# Fitting a nanobody to ribosomal protein eL31

The binding site on archaeal large ribosomal subunit protein eL31 poses a mixed chemical problem. A helix crowded with charges of both signs lies beside a β-strand that offers backbone hydrogen bonds and nonpolar side chains. A binder covering both must make up for the water it strips from the polar groups while fitting the shape of the surface between them.

Target sequence: MSQHSPRVHVIPLGDAWKASRLRRTDAAVRLVKEYAMRHGKASVVKISPKVNEILWANSRQSPPRRIRVVLEKEDEDTVVVRLENEASAEEKE

Starting nanobody (VHH): QVQLQESGGGLVQAGESLRLSCAASGGLTSDSSMGWFRQAPGKEREFVASIEIRNGNTYAMDFVKGRFTISRDNSKNTLYLQMNSLKPEDTAVYYCAAVEPTYTPEFIIYRFYWGQGTQVTVSS

All structures and binding outcomes here come from computation, not laboratory measurement. Residues are numbered sequentially along each chain, not by an antibody scheme. Each round edits the current lead, initially the starting nanobody, and is judged against it. Every edited residue belongs to the binder.

## The CDR3 strand and its surroundings

Round 1 makes the edits E106M+F112L, both in CDR3. E106 only grazes target S48 and P49. F112 rests against target K33, M37, S43 and V45, and its backbone hydrogen-bonds to that of S43. The bottom line is much poorer predicted binding. M106 remains peripheral, while L112 keeps M37 and S43 but loses K33 and V45. Binder W114 also parts from target M37. Leucine may cover too little of this surface, although the two edits cannot be separated.

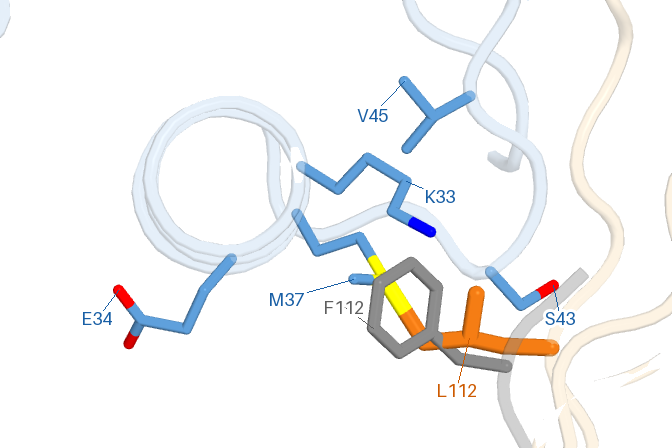
F112L near target K33, E34, M37, S43 and V45, with the old side chain in gray, the new one in orange and target residues in blue. Only one of the repeated predictions is pictured each time, with dashes for its possible hydrogen bonds; the text goes by what most predictions agree on, which may be fewer bonds.

Round 2 combines F112L with Y59D. Y59, in CDR2, lies against target R23 and D26 and hydrogen-bonds to D26. With this pair introduced, the predicted verdict is impaired binding. D59 trades those contacts for a salt bridge to target R30, and binder N57 loses its packing with target R23. L112 retains only M37 and the backbone bond to S43. The new bridge apparently cannot offset the losses, and suspicion falls on the leucine common to both rounds.

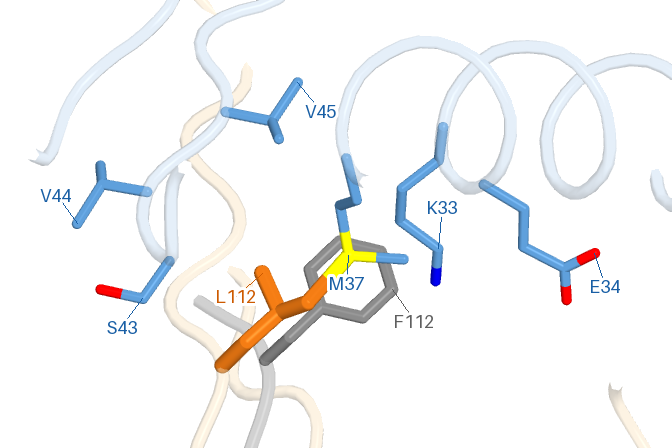
F112L with target K33, E34, M37, S43, V44 and V45.

Round 3 tests R111K+F112V, changing the same phenylalanine and the arginine beside it, which leans on target V44. This variant is predicted to bind far less tightly than the current lead. K111 merely brushes target S43, and V112 holds M37 and S43 without reaching K33 or V45. Elsewhere, binder S33, F37 and S50 gain contacts with target K33, M37 and E34, respectively, but binder E44 loses its salt bridge to target R38. The smaller side chains may let the binder settle differently, and the added contacts do not rescue it.

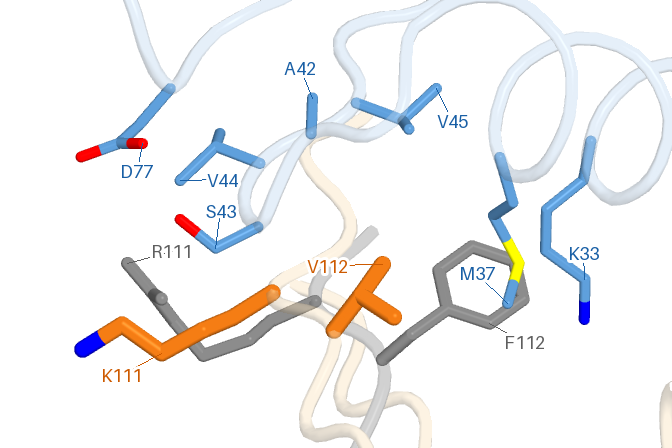
R111K+F112V with target K33, M37, A42, S43, V44, V45 and D77.

Round 4 introduces Y110R. The tyrosine sits against target K33 and I47, and its backbone pairs with that of target V45. Modelled binding drops sharply. The variant cannot be placed reliably on the target, so its contacts are unknown. A plausible reason is that arginine replaces a broad ring with a flexible, positively charged chain next to K33, which is itself positive. The starting nanobody remains the current lead.

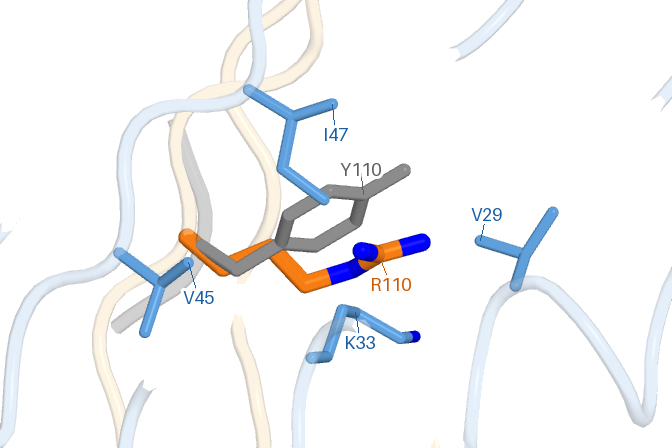
Y110R laid onto the earlier design's pose, with target V29, K33, V45 and I47.

## CDR2 and the charged helix

Round 5 makes E52K+Y59E. E52 places a negative charge close to target D26, while Y59 still touches target R23 and D26. The edited binder is predicted to grip the target more tightly, and it becomes the current lead. K52 now forms a salt bridge with D26. E59 forms another with target R30 and also touches A27, although binder F112 loses contact with target V45. The likely benefit is charge matching, since a repulsion gives way to attractions. The gain belongs to the pair, as neither edit is made alone.

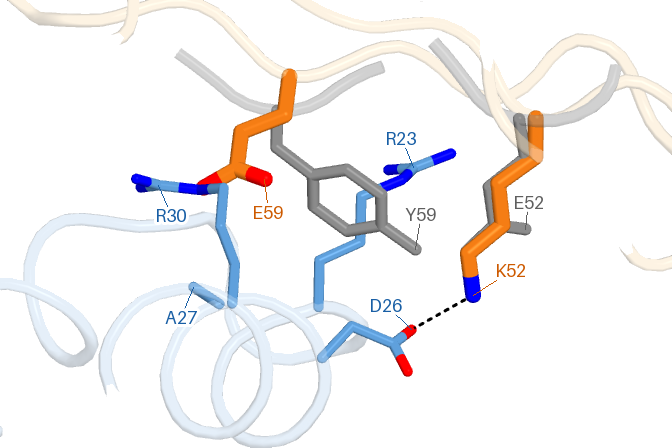
E52K+Y59E with target R23, D26, A27 and R30.

## Along the strand edge

Round 6 tests F107W. This CDR3 phenylalanine covers target K46, I47, S48, V80 and R82. The edit seems to enhance predicted affinity and is carried forward. W107 keeps the first four partners and exchanges R82 for target A89 and K92, while binder E59 slips away from target A27. The larger ring probably buries more of the patch, including the hydrocarbon stem of K46. The A89 and K92 contacts fade in later models, so they are a less convincing explanation.

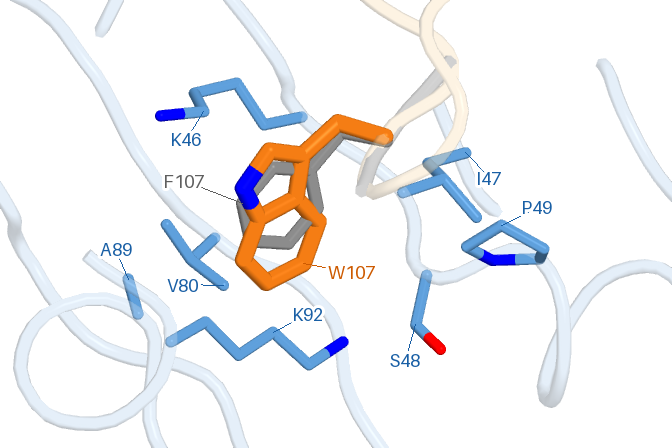
F107W with target K46, I47, S48, P49, V80, A89 and K92.

Round 7 makes I108M. The isoleucine touches target N52 and forms a backbone hydrogen bond with target I47. The result is poorer predicted binding. M108 preserves both interactions and even adds packing against I47, so the contacts do not explain the decline. One possibility is that isoleucine, branched at its β-carbon, holds the extended backbone better than flexible methionine does.

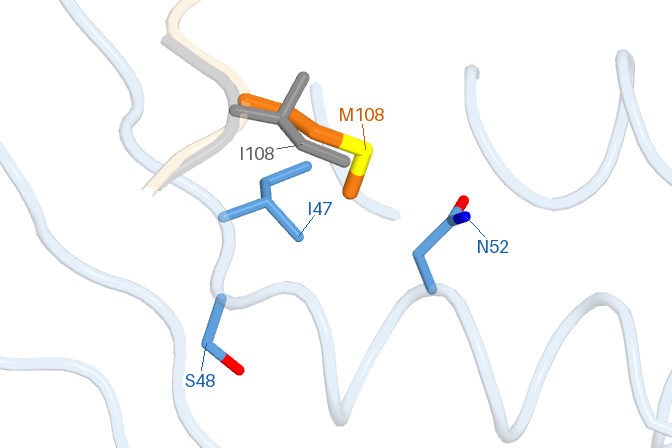
I108M with target I47, S48 and N52.

Round 8 introduces F112Y. In the current lead, F112 meets target K33, M37 and S43 and keeps its backbone bond to S43. With the hydroxyl added, binding is expected to improve, and Y112 joins the current lead. Its partners are the same as before, so no new contact accounts for the gain. Tyrosine may suit the site by retaining the ring's shape while offering a polar tip to partly polar surroundings.

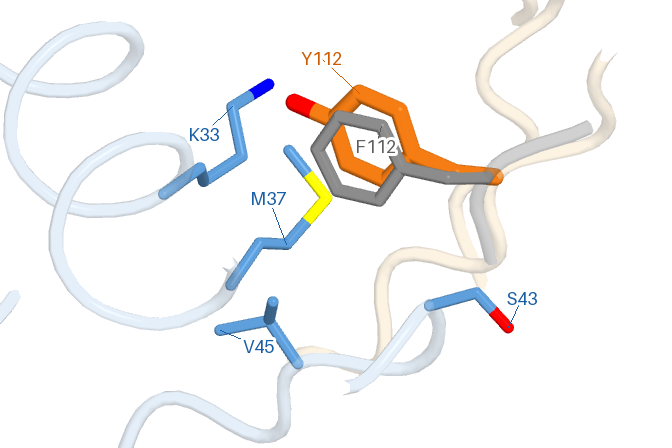
F112Y with target K33, M37, S43 and V45.

Round 9 tests Y112V, removing the ring that spans target K33, M37 and S43. The variant is predicted to bind much less tightly than the current lead, and modelling yields no trustworthy arrangement of the complex. This time valine is the only edit, so the loss can be assigned to it. It is probably too short to fill the site, which could also account for the outcome of round 3.

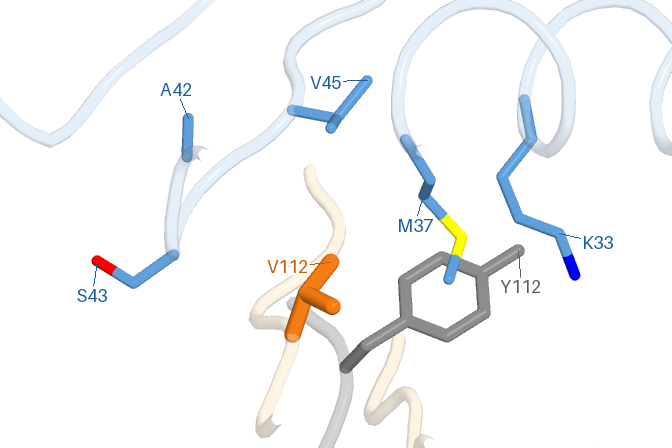
Y112V with target K33, M37, A42, S43 and V45.

## Across the CDR2 and CDR3 faces

Round 10 makes E59I. The glutamate lies along target R30 and forms a salt bridge with it. Computed binding falls. I59 leaves R30 and touches target R23 instead, and this uncharged contact appears to be a poor substitute for the ion pair. Aspartate also reaches R30 in round 2, but there it comes with F112L and without K52, so that round cannot show how the two acids compare.

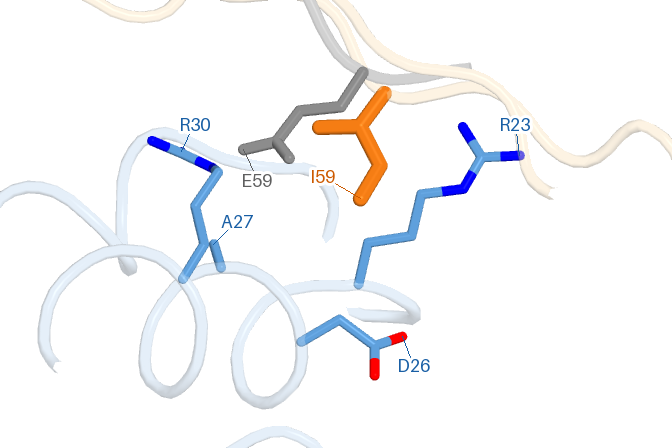
E59I with target R23, D26, A27 and R30.

Round 11 introduces R111H, at the position resting on target V44. The histidine form is predicted to grip about as tightly as the current lead, which stays in place. H111 maintains the V44 contact. A valine side chain offers nothing to a positive charge, so arginine probably contributes only modest packing that histidine can also supply.

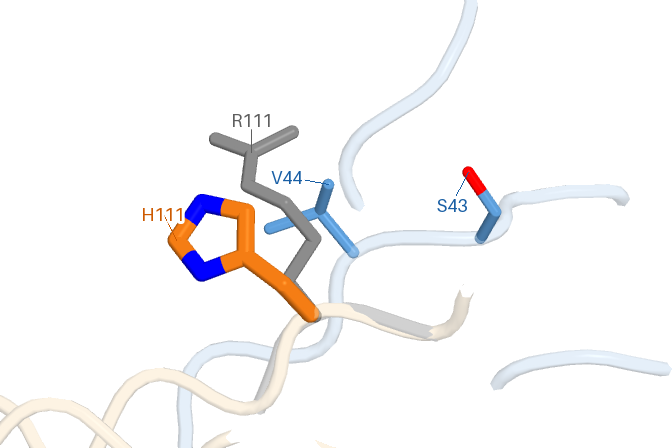
R111H with target S43 and V44.

Round 12 tests Y110F, removing the hydroxyl from the ring that meets target K33 and I47. The edit seems to leave predicted affinity intact, and the current lead keeps its tyrosine. F110 retains both contacts and the backbone bond to target V45. Taken with round 4, this suggests that the ring matters and its hydroxyl is dispensable. The same chemical difference does affect the prediction at position 112, so each site has to be judged separately.

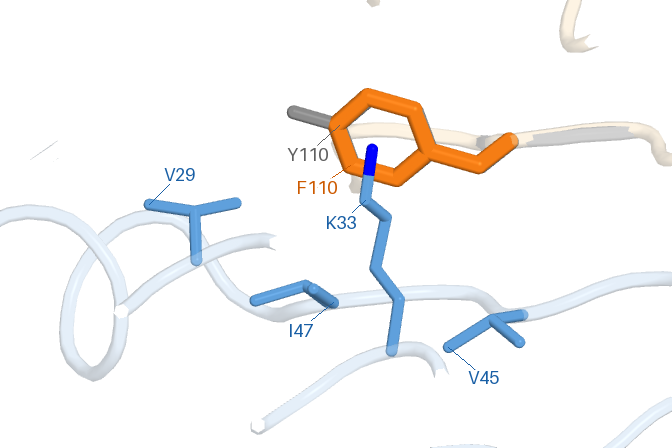
Y110F with target V29, K33, V45 and I47.

Round 13 combines N57R+I109A. N57, in CDR2, now only skims target R23, whereas I109 lies against target K46. The net effect is weaker predicted binding. R57 gains contact with R23 but brings its positive charge close to both that residue and target R60. A109 scarcely reaches target V45 and K46, and binder Y112 loses its packing with target S43. Repulsion, lost packing or both could be responsible.

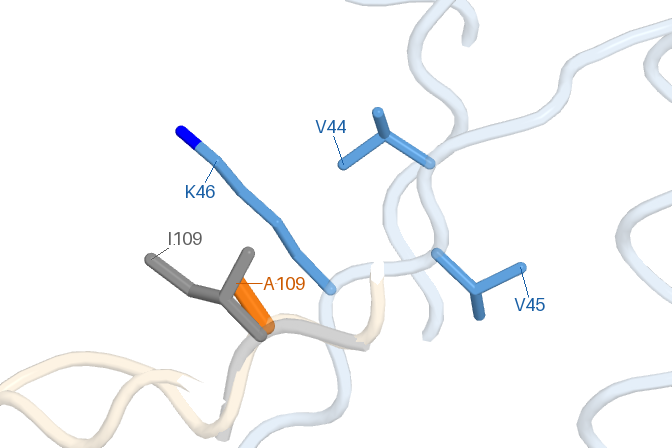
I109A with target V44, V45 and K46.

Round 14 makes V99E, at a CDR3 position in only faint contact with target K33. With glutamate there, the predicted verdict is essentially no change, and the edit is not retained. E99 does form a salt bridge with K33. The attraction may only just repay the cost of removing water from the charges and fixing their side chains in place.

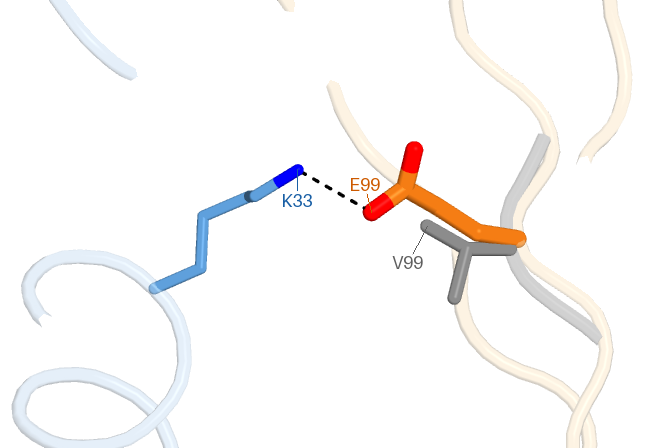
V99E with target K33.

Round 15 tests W107G. The tryptophan covers target K46, I47, S48 and V80. The glycine variant is expected to bind less tightly than the current lead. G107 makes only glancing contact with target I47 and P49, and neighbouring binder I108 loses its hold on target N52. Removing the side chain uncovers the patch and may loosen the loop. Predicted binding thus follows side-chain size here, rising from phenylalanine to tryptophan and falling with glycine.

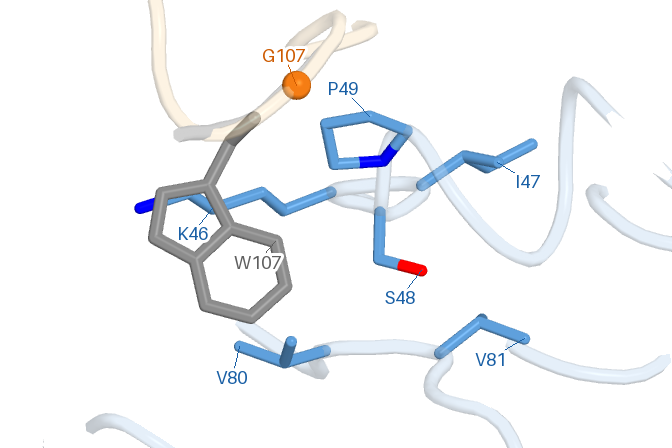
W107G with target K46, I47, S48, P49, V80 and V81.

Round 16 introduces T58I in CDR2, where threonine hydrogen-bonds to target R23 through its backbone. Modelled binding holds roughly steady, and T58 stays. I58 makes only marginal contact with R23, and the hydrogen bond is no longer seen. That bond probably contributes little, perhaps because it lies at the exposed rim of the interface.

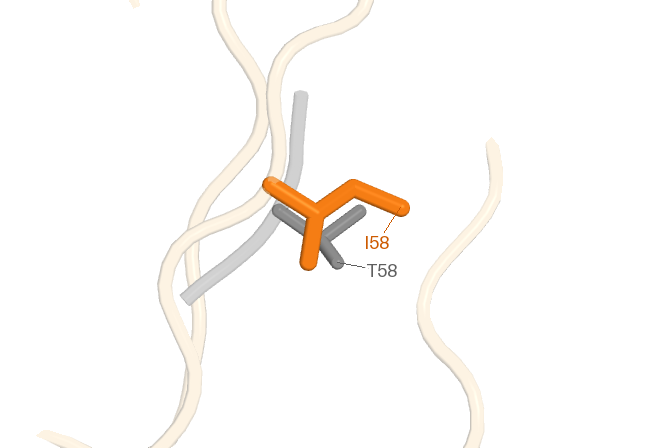
T58I, with no target residue near enough to be drawn.

Round 17 makes Y112W, enlarging the ring that contacts target K33, M37 and S43. The tryptophan form is predicted to grip less tightly. W112 keeps these partners and the backbone bond to S43, and it adds target E34, so lost contacts are not the cause. The bulkier ring may crowd the helix or shield E34 from water without pairing its charge. With leucine and valine apparently too small, a single aromatic ring looks like the closest fit.

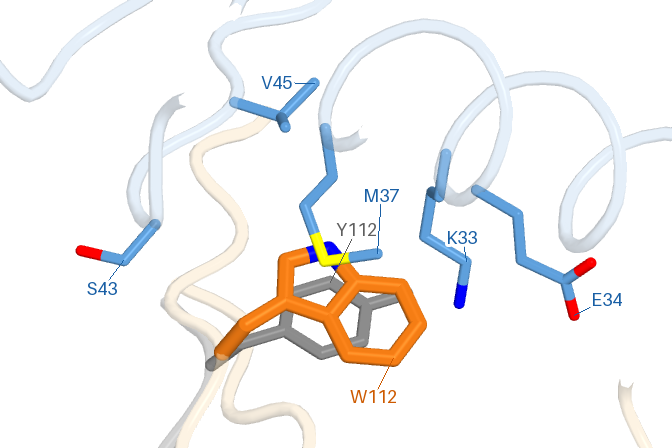
Y112W with target K33, E34, M37, S43 and V45.

Round 18 tests R111T, again at the arginine that lies on target V44. The edit appears to leave predicted affinity about the same, and the current lead is unchanged. T111 only lightly touches target S43 and V44, so even the packing here seems to count for little. The tolerance of histidine and threonine further suggests that F112V, more than R111K, drives the loss in round 3.

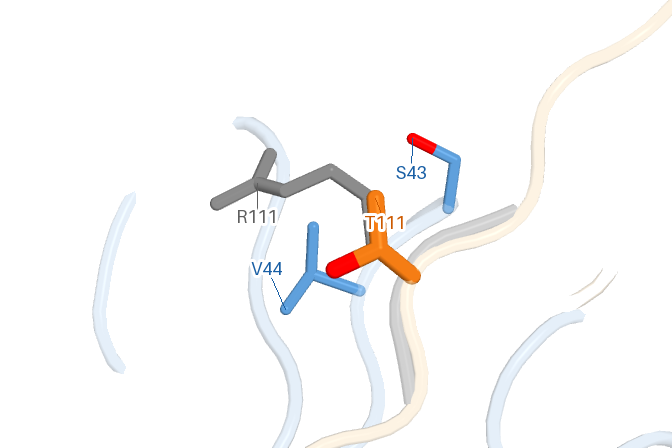
R111T with target S43 and V44.

## The whole interface

The best design overall is the one reached in round 8, carrying E52K+Y59E+F107W+F112Y. It is predicted to bind far better than the starting nanobody, and its interface is modelled with confidence.

Final sequence: QVQLQESGGGLVQAGESLRLSCAASGGLTSDSSMGWFRQAPGKEREFVASIKIRNGNTEAMDFVKGRFTISRDNSKNTLYLQMNSLKPEDTAVYYCAAVEPTYTPEWIIYRYYWGQGTQVTVSS

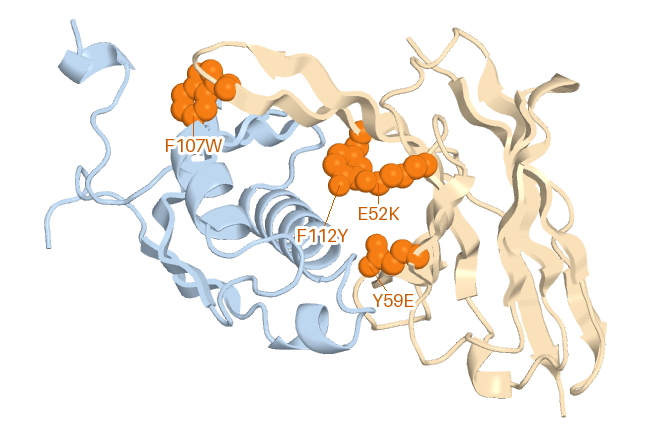
The whole final complex, with the target in pale blue, the binder in pale orange and the side chains that differ from the start as orange spheres.

The predictions favor a binder whose CDR3 runs alongside the target strand, with the backbones of positions 108, 110 and 112 bonding to target I47, V45 and S43. The side chains along this stretch have distinct needs. Position 107 prefers a large aromatic over target K46, I47, S48 and V80, and position 108 prefers isoleucine to methionine. Position 110 accepts tyrosine or phenylalanine against target K33 and I47, while position 112 does best with tyrosine against K33, M37 and S43.

On the helix, the predictions favor complementary charges, with binder K52 facing target D26 and binder E59 facing target R30. The framework completes the modelled interface: binder F37, E44, F47 and W114 meet target E34, R38, R30 and M37, respectively, though none is edited here. Positions 58, 99 and 111 tolerate the single edits tried.

The changes to avoid are stripping the ring from position 107, placing arginine at 110, putting either a small aliphatic residue or tryptophan at 112, and replacing the acid at 59 with isoleucine. Arginine at 57 and alanine at 109 are disfavored as a pair. An extra contact or salt bridge does not by itself ensure better predicted binding, and the favored side chains are those that match both the size and the polarity of their sites.